Client: The target is the molybdopterin synthase sulfur carrier subunit from an unclassified Candidatus Bathyarchaeota.

Target sequence: MRIKVLYLGLVRNKTGKKEESCEMADGSSLSDLLKRVAETYGGSLKGLFRAEMESRLDPTFIVTVNGVLKDPSKGEAVPLADGDTVALMTLISGG

Starting minibinder: DREHLEIAARLLVSIFANGDPRAVARDDLEYFGFSARKRDEVVRELTRLFRAGELTPRRAFRVVARIAAQ

Co-folded model of the target and the binder:
């Protein structure tokens, strides 16, 4: 299935991309996508997944799926579907 | 809704605090559903507040919410 990922604010600067298309296995969860993003941009987004917390998103990051806020700590319970849009952003200065 | 407008306002303050990337702020407002005219107006008003040393999350929210309602 194909997922569009949007990078907003300072996340855009850290990935160097405004958006990208990710091909995910059918049945993938939000957690699977966030892990892949962290692996791809690890050095630039090292705060996205804390190594000592294994795939846990830094609480200053905001994640939406199709415009709906999701708790990234529960991302394994959030299924993705073909054509979904996932947005990533951070509130570093106020977060 | 209000929660999305609050997120937009705080995101924009974060963007301005780390430089003056008006193009990034304008593009990100598209995600929140702002028309091109409204995006330009929000960026203009927040830039004015930023340059005056008056940009806060509360003031950013008031600008974003007012323009969204137009």
């Amino acid at each position: 299935m194909r997922i569009k990922v949007l990078y907003l604010g300072l996340v855009r600067n850290k990935t160097g991309k405004k958006e990208e298309s990710c091909e995910m296995a059918d049945g993938s969860s939000l957690s699977d996508l966030l892990k892949r993003v962290a692996e791809t941009y690890g050095g630039s987004l090292k705060g996205l997944f804390r190594a000592e917390m294994e795939s846990r998103l830094d609480p200053t990051f905001i994640v939406t799926v199709n415009g709906v806020l999701k708790d990234p700590s529960k991302g394994e319970a959030v299924p993705l579907a073909d054509g979904d849009t996932v947005a990533l952003m951070t509130l570093i200065s106020g977060g | 809704d209000r929660e999305h407008l609050e997120i937009a306002a705080r995101l924009l303050v974060s963007i301005f605090a780390n430089g003056d990337p008006r193009a990034v702020a304008r593009d990100d407002l598209e995600y929140f559903g702002f028309s091109a005219r409204k995006r330009d107006e929000v960026v203009r008003e927040l830039t004015r507040l930023f340059r005056a040393g008056e940009l806060t999350p509360r003031r950013a929210f008031r600008v974003v919410a007012r323009i969204a309602a137009q």

Consultant: Every structure and outcome here comes from a prediction model, with no binding measured.

Client: Give me a call on tyrosine in place of the binder's Val24: keep, cut, or indifferent?

Consultant: Keep; predicted binding improves. Valine, on helix 2, rests against the target's Arg12. Tyrosine holds that contact and also reaches Asn13, probably because its ring spans more of the target's helix. Although binder Asn18 loses its packing against target Leu10, this mutant becomes the incumbent, the design to build on.

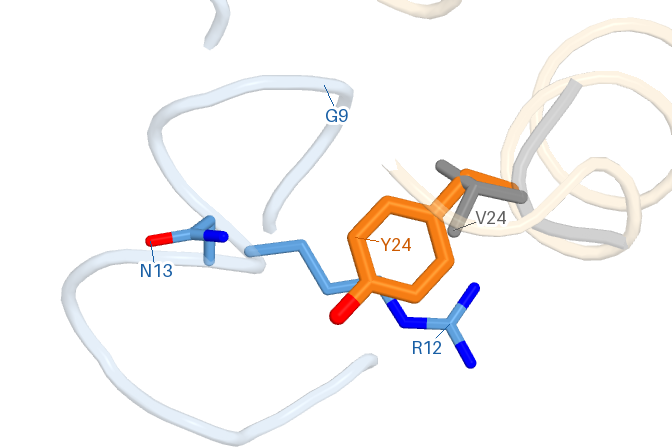
Tyrosine in place of Val24 near target Gly9, Arg12 and Asn13, with the old side chain gray, the new one orange and target residues blue. Here and below, any dashes link polar atoms that lie close in one sampled model; the discussion ignores those that don't recur across predictions.

Client: With leucine in place of Ile7 and valine in place of Ser14, does the mutant bind more tightly than the incumbent?

Consultant: No; predicted binding is far weaker. On helix 1, residue 7 keeps the target's Ile62 but trades Leu69 for Met89 and Leu91. Valine meets target Leu91 and Ser93 but lacks serine's hydroxyl, which hydrogen bonds to the Ile92 backbone. Either substitution could be responsible.

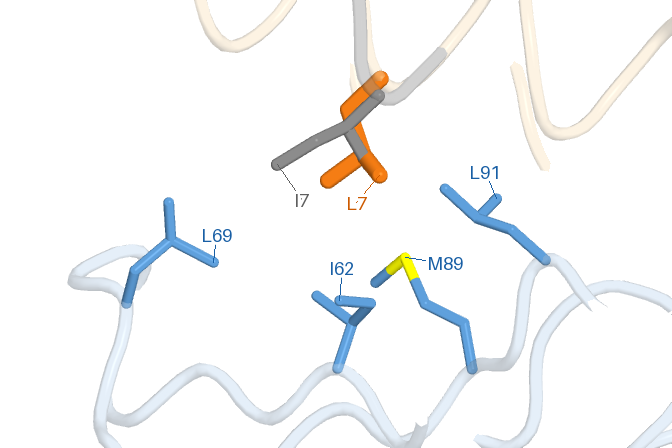
Leucine in place of Ile7, with target Ile62, Leu69, Met89 and Leu91.

Client: Is the binder worse with isoleucine in place of Arg10?

Consultant: Yes, it is expected to bind worse. Both side chains lean from helix 1 onto the target's Leu91, but only arginine forms a salt bridge with its Asp58. Losing that charge pair is the likely cost.

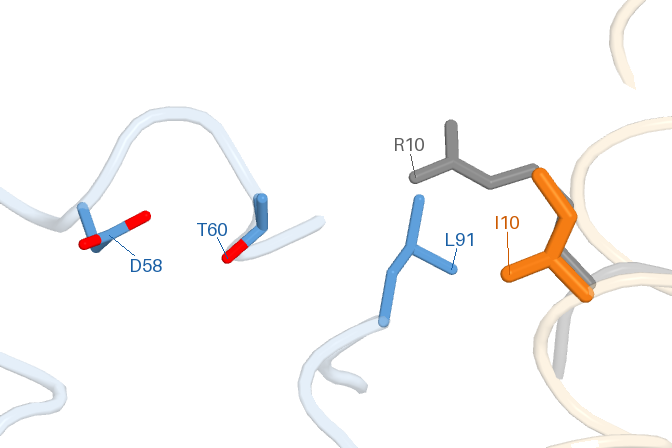
Isoleucine in place of Arg10, with target Asp58, Thr60 and Leu91.

Client: Would asparagine in place of Ser14 and phenylalanine in place of Asp28 hurt how the binder sticks?

Consultant: Yes, they are predicted to hurt badly, leaving no reliable pose. In the incumbent, Ser14 and helix 2's Asp28 hydrogen bond to the target backbone at Ile92 and Gly9, respectively. Larger side chains may disrupt both bonds, but I can't divide the blame.

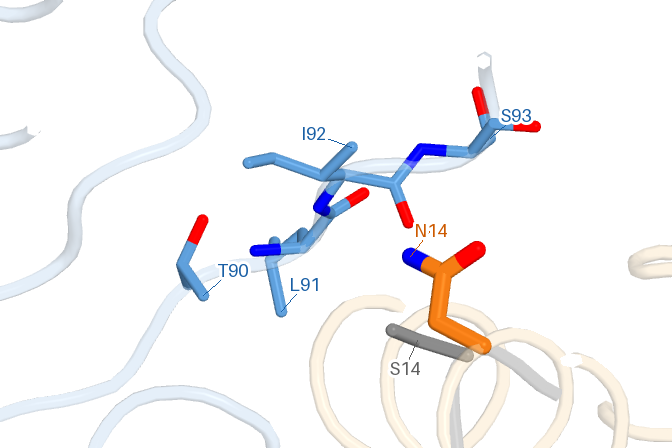
Asparagine in place of Ser14, laid onto the incumbent's pose beside target Thr90, Leu91, Ile92 and Ser93.

Client: Is valine in place of Asp28, with aspartate in place of Glu30, harmful or helpful to the complex?

Consultant: Very harmful in the model, which cannot place this mutant with confidence. On helix 2, Glu30 only grazes the target's Lys18, whereas Asp28 lies against its Leu8 and bonds to Gly9. Valine's side chain cannot make that bond, so it is the likelier culprit, though not isolated.

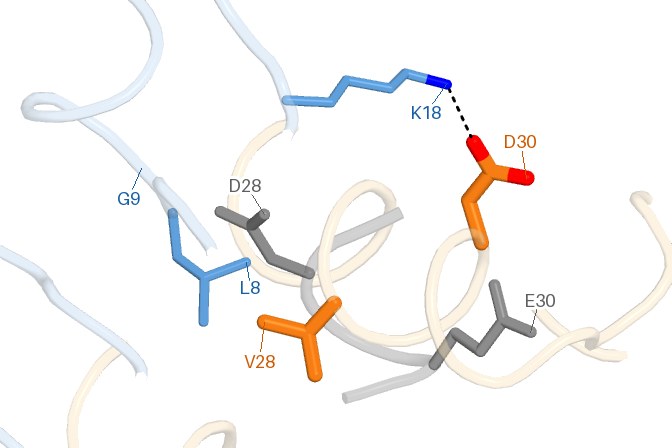
Valine in place of Asp28 and aspartate in place of Glu30, with target Leu8, Gly9 and Lys18.

Client: Is the mutant with lysine in place of Asn18 a stronger binder than the incumbent?

Consultant: No, far weaker by prediction. Asparagine, on helix 1, brushes the target's Leu10, and lysine only skims its Ile92. Such faint contacts don't explain so large a drop.

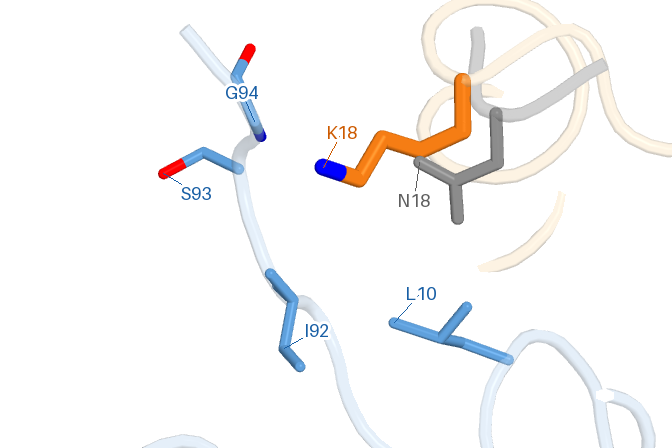
Lysine in place of Asn18, with target Leu10, Ile92, Ser93 and Gly94.

Client: What's your call on lysine in place of Ile7: keep, cut, or indifferent?

Consultant: Cut; computed binding worsens sharply. Isoleucine nestles against the target's Ile62 and Leu69, while the mutant has no dependable pose. Burying a charge against these nonpolar side chains is probably costly.

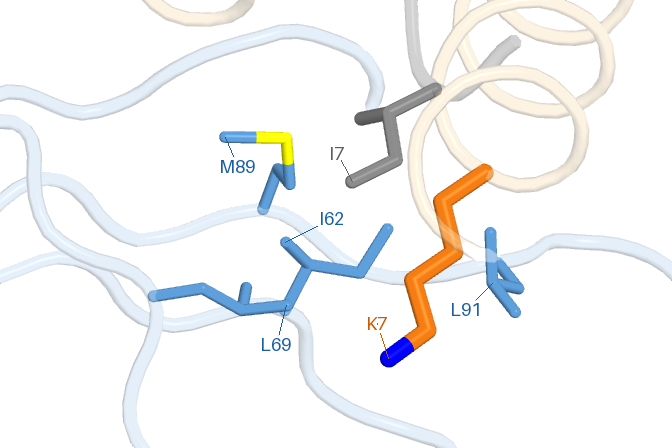
Lysine in place of Ile7, with target Ile62, Leu69, Met89 and Leu91.

Client: Does threonine in place of Tyr24 give tighter binding than the incumbent has?

Consultant: No; modelled binding is weaker. Tyrosine covers the target's Arg12 and Asn13, while threonine hardly reaches Arg12. Like the original valine, it is short and branched, which suggests that reach matters here.

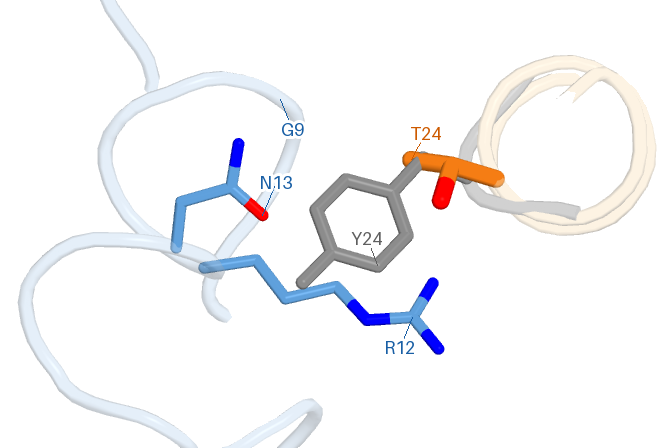
Threonine in place of Tyr24, with target Gly9, Arg12 and Asn13.

Client: Is the binder worse with proline in place of Asp20 and arginine in place of Tyr31?

Consultant: Yes, predicted binding is much worse, and the placement is uncertain. The incumbent's loop residue Asp20 hydrogen bonds to target Asn13. Its Tyr31, on helix 2, covers target Leu6, Leu8 and Ala87 and hydrogen bonds to Thr64. Arginine may suit that largely nonpolar patch poorly, or proline may distort the loop.

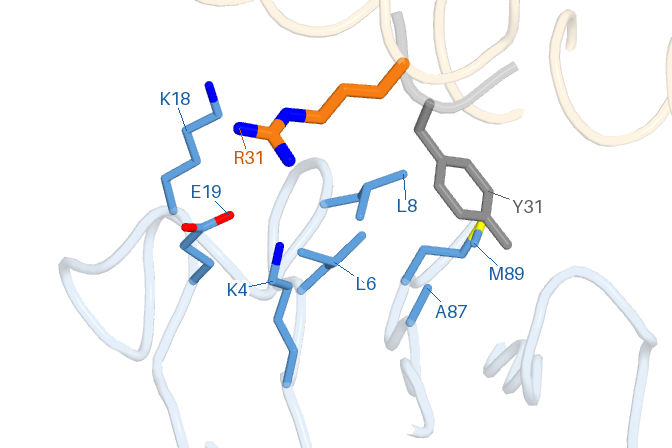
Arginine in place of Tyr31, laid onto the incumbent's pose near target Leu6, Leu8, Ala87 and Met89.

Client: Would valine in place of Leu11 and tyrosine in place of Asp27 hurt binding?

Consultant: Yes, a large loss is predicted, with no trustworthy arrangement of the complex. Leu11 reaches from helix 1 to the target's Leu8, Met89 and Leu91. Asp27, on helix 2, forms a salt bridge with target Arg12 and touches Lys18. Shortening the first and neutralizing the second could each do damage.

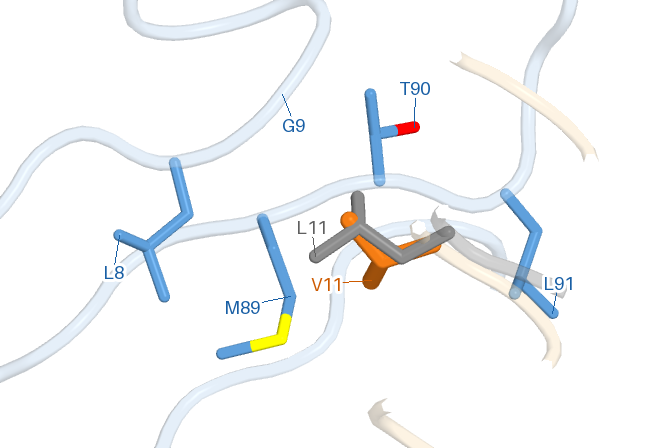
Valine in place of Leu11, with target Leu8, Met89 and Leu91.

Client: Is histidine in place of Glu3, with glycine in place of Asp27, harmful or helpful?

Consultant: Very harmful, by prediction, and the new contacts can't be read reliably. In the incumbent, Glu3 lies in the opening loop against target Leu69. Glycine removes the charge that pairs with target Arg12 and may loosen helix 2, but histidine could contribute too.

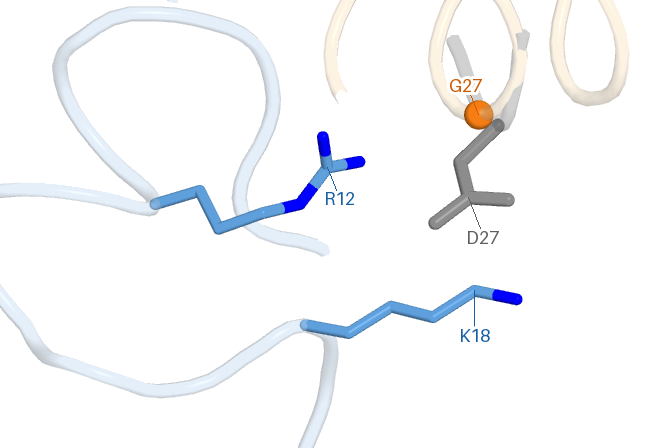
Glycine in place of Asp27, with target Arg12 and Lys18.

Client: Does tyrosine in place of Phe32 make a stronger binder?

Consultant: No, a far weaker one in the model, without a credible pose. Phe32, on helix 2, only grazes the target's Leu8 and Met89, so its contacts explain little. Perhaps the added hydroxyl lacks room or a polar partner.

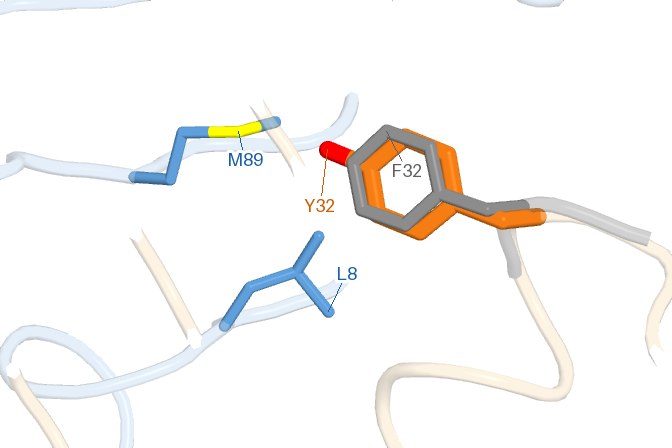
Tyrosine in place of Phe32, with target Leu8 and Met89.

Client: Keep, cut, or indifferent on isoleucine in place of Ala23 together with tyrosine in place of Phe32?

Consultant: Cut; expected binding falls steeply, again with the pose unresolved. Ala23, on helix 2, has only marginal contact with target Arg12. Since Tyr32 is very damaging alone, this shows only that isoleucine fails to rescue it.

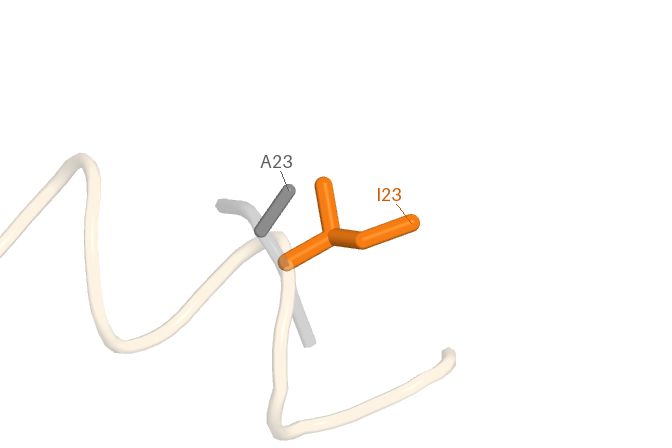
Isoleucine in place of Ala23, laid onto the incumbent's pose, with no target residue near enough to draw.

Client: With glutamine in place of Asp20, does the mutant bind more tightly?

Consultant: Yes, it is predicted to. Glutamine preserves the hydrogen bond to target Asn13 and also lies against that residue, plausibly thanks to its extra length. Binder Asn18 gains a hydrogen bond to the target's Ile92 backbone. The incumbent now carries Gln20 and Tyr24.

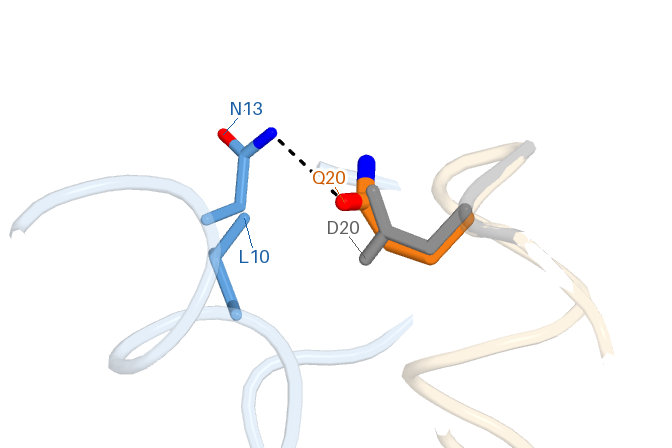
Glutamine in place of Asp20, with target Leu10 and Asn13.

Client: Is the binder worse than that incumbent with leucine in place of Glu3?

Consultant: No, it is computed to bind better, and Leu3 is carried forward. The contacts don't show why: glutamate rests on the target's Leu69, while leucine scarcely meets it. Removing a charge beside a nonpolar residue may help.

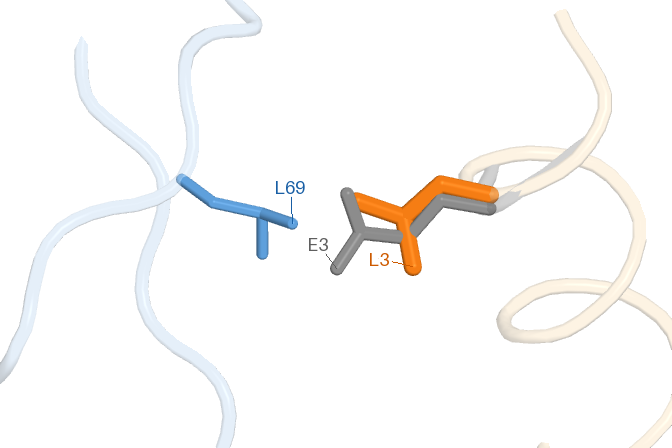
Leucine in place of Glu3, with target Leu69.

Client: Would serine in place of His4 and leucine in place of Gln20 hurt how it sticks?

Consultant: No, they are predicted to help, and both join the incumbent. In the opening loop, histidine's hydrogen bond to the target's Gly67 backbone goes, and serine makes no lasting contact. Leu20 trades a hydrogen bond for broader packing across target Gly9, Leu10 and Asn13. Binder Asp1 gains a bond between its backbone and that of target Leu69, and binder Leu3 meets target Thr64, while binder Asn18 loses a bond to the target's Gly95 backbone. Neither substitution can take sole credit.

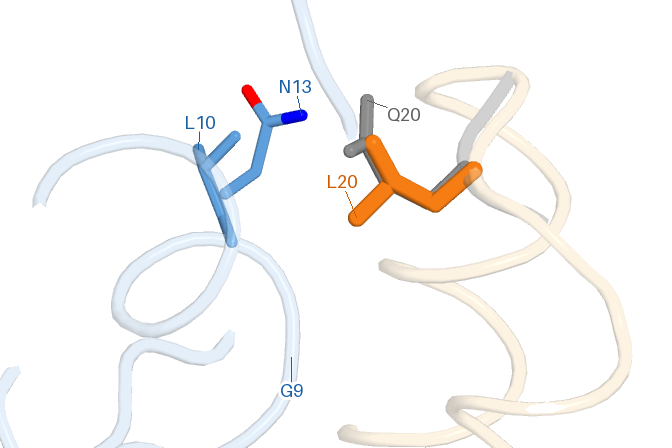
Leucine in place of Gln20, with target Gly9, Leu10 and Asn13.

Client: Is tyrosine in place of Ser14 harmful or helpful?

Consultant: Strongly harmful, the model says. Serine sits against target Leu91 and bonds to the Ile92 backbone; tyrosine touches Leu10 and Ile92 without that bond. Binder Asp1, Leu3 and Ala17 also lose their respective contacts with target Leu69, Thr64 and Ser93, suggesting that the bulky ring shifts the binder.

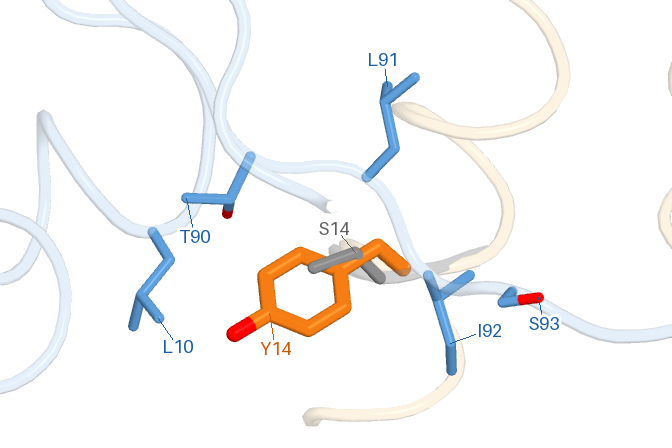
Tyrosine in place of Ser14, with target Leu10, Leu91, Ile92 and Ser93.

Client: Which design comes out best overall?

Consultant: The one with Leu3, Ser4, Leu20 and Tyr24. Its interface is confidently modelled, and its predicted binding is far better than the start's.

Its sequence is: DRLSLEIAARLLVSIFANGLPRAYARDDLEYFGFSARKRDEVVRELTRLFRAGELTPRRAFRVVARIAAQ

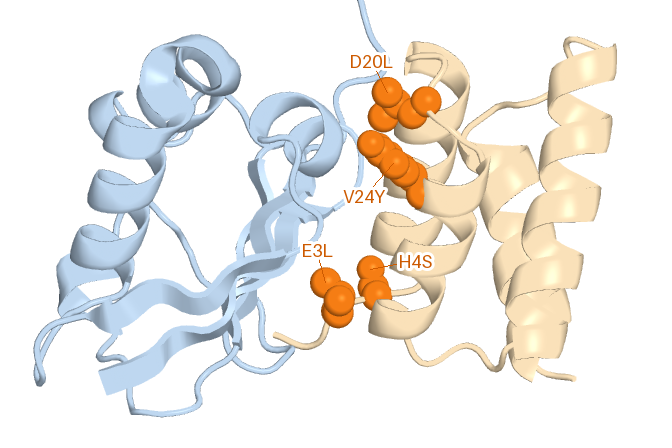
The whole final complex, with the target pale blue, the binder pale orange and side chains that differ from the start as orange spheres.

Client: What does this target want from a binder?

Consultant: The predictions favor a nonpolar center: binder Ile7 on target Leu69, binder Leu11 on target Leu8 and Met89, and binder Tyr31 over target Leu6, Leu8 and Ala87, with a bond to Thr64. Around it, they favor compact hydrogen bonding side chains, Ser14 and Asp28, facing the target's backbone, an acidic residue 27 for target Arg12 and Lys18, and arginine over isoleucine at binder position 10. Support for positions 11, 27, 28 and 31 rests only on contacts and paired substitutions.

Near the target's Arg12 and Asn13, the predictions reward reach, with tyrosine at binder position 24 and glutamine or leucine at 20, the leucine seen only alongside Ser4. They also prefer leucine to glutamate at 3. They argue against lysine at 7 or 18, tyrosine at 14 or 32, and a short side chain at 24.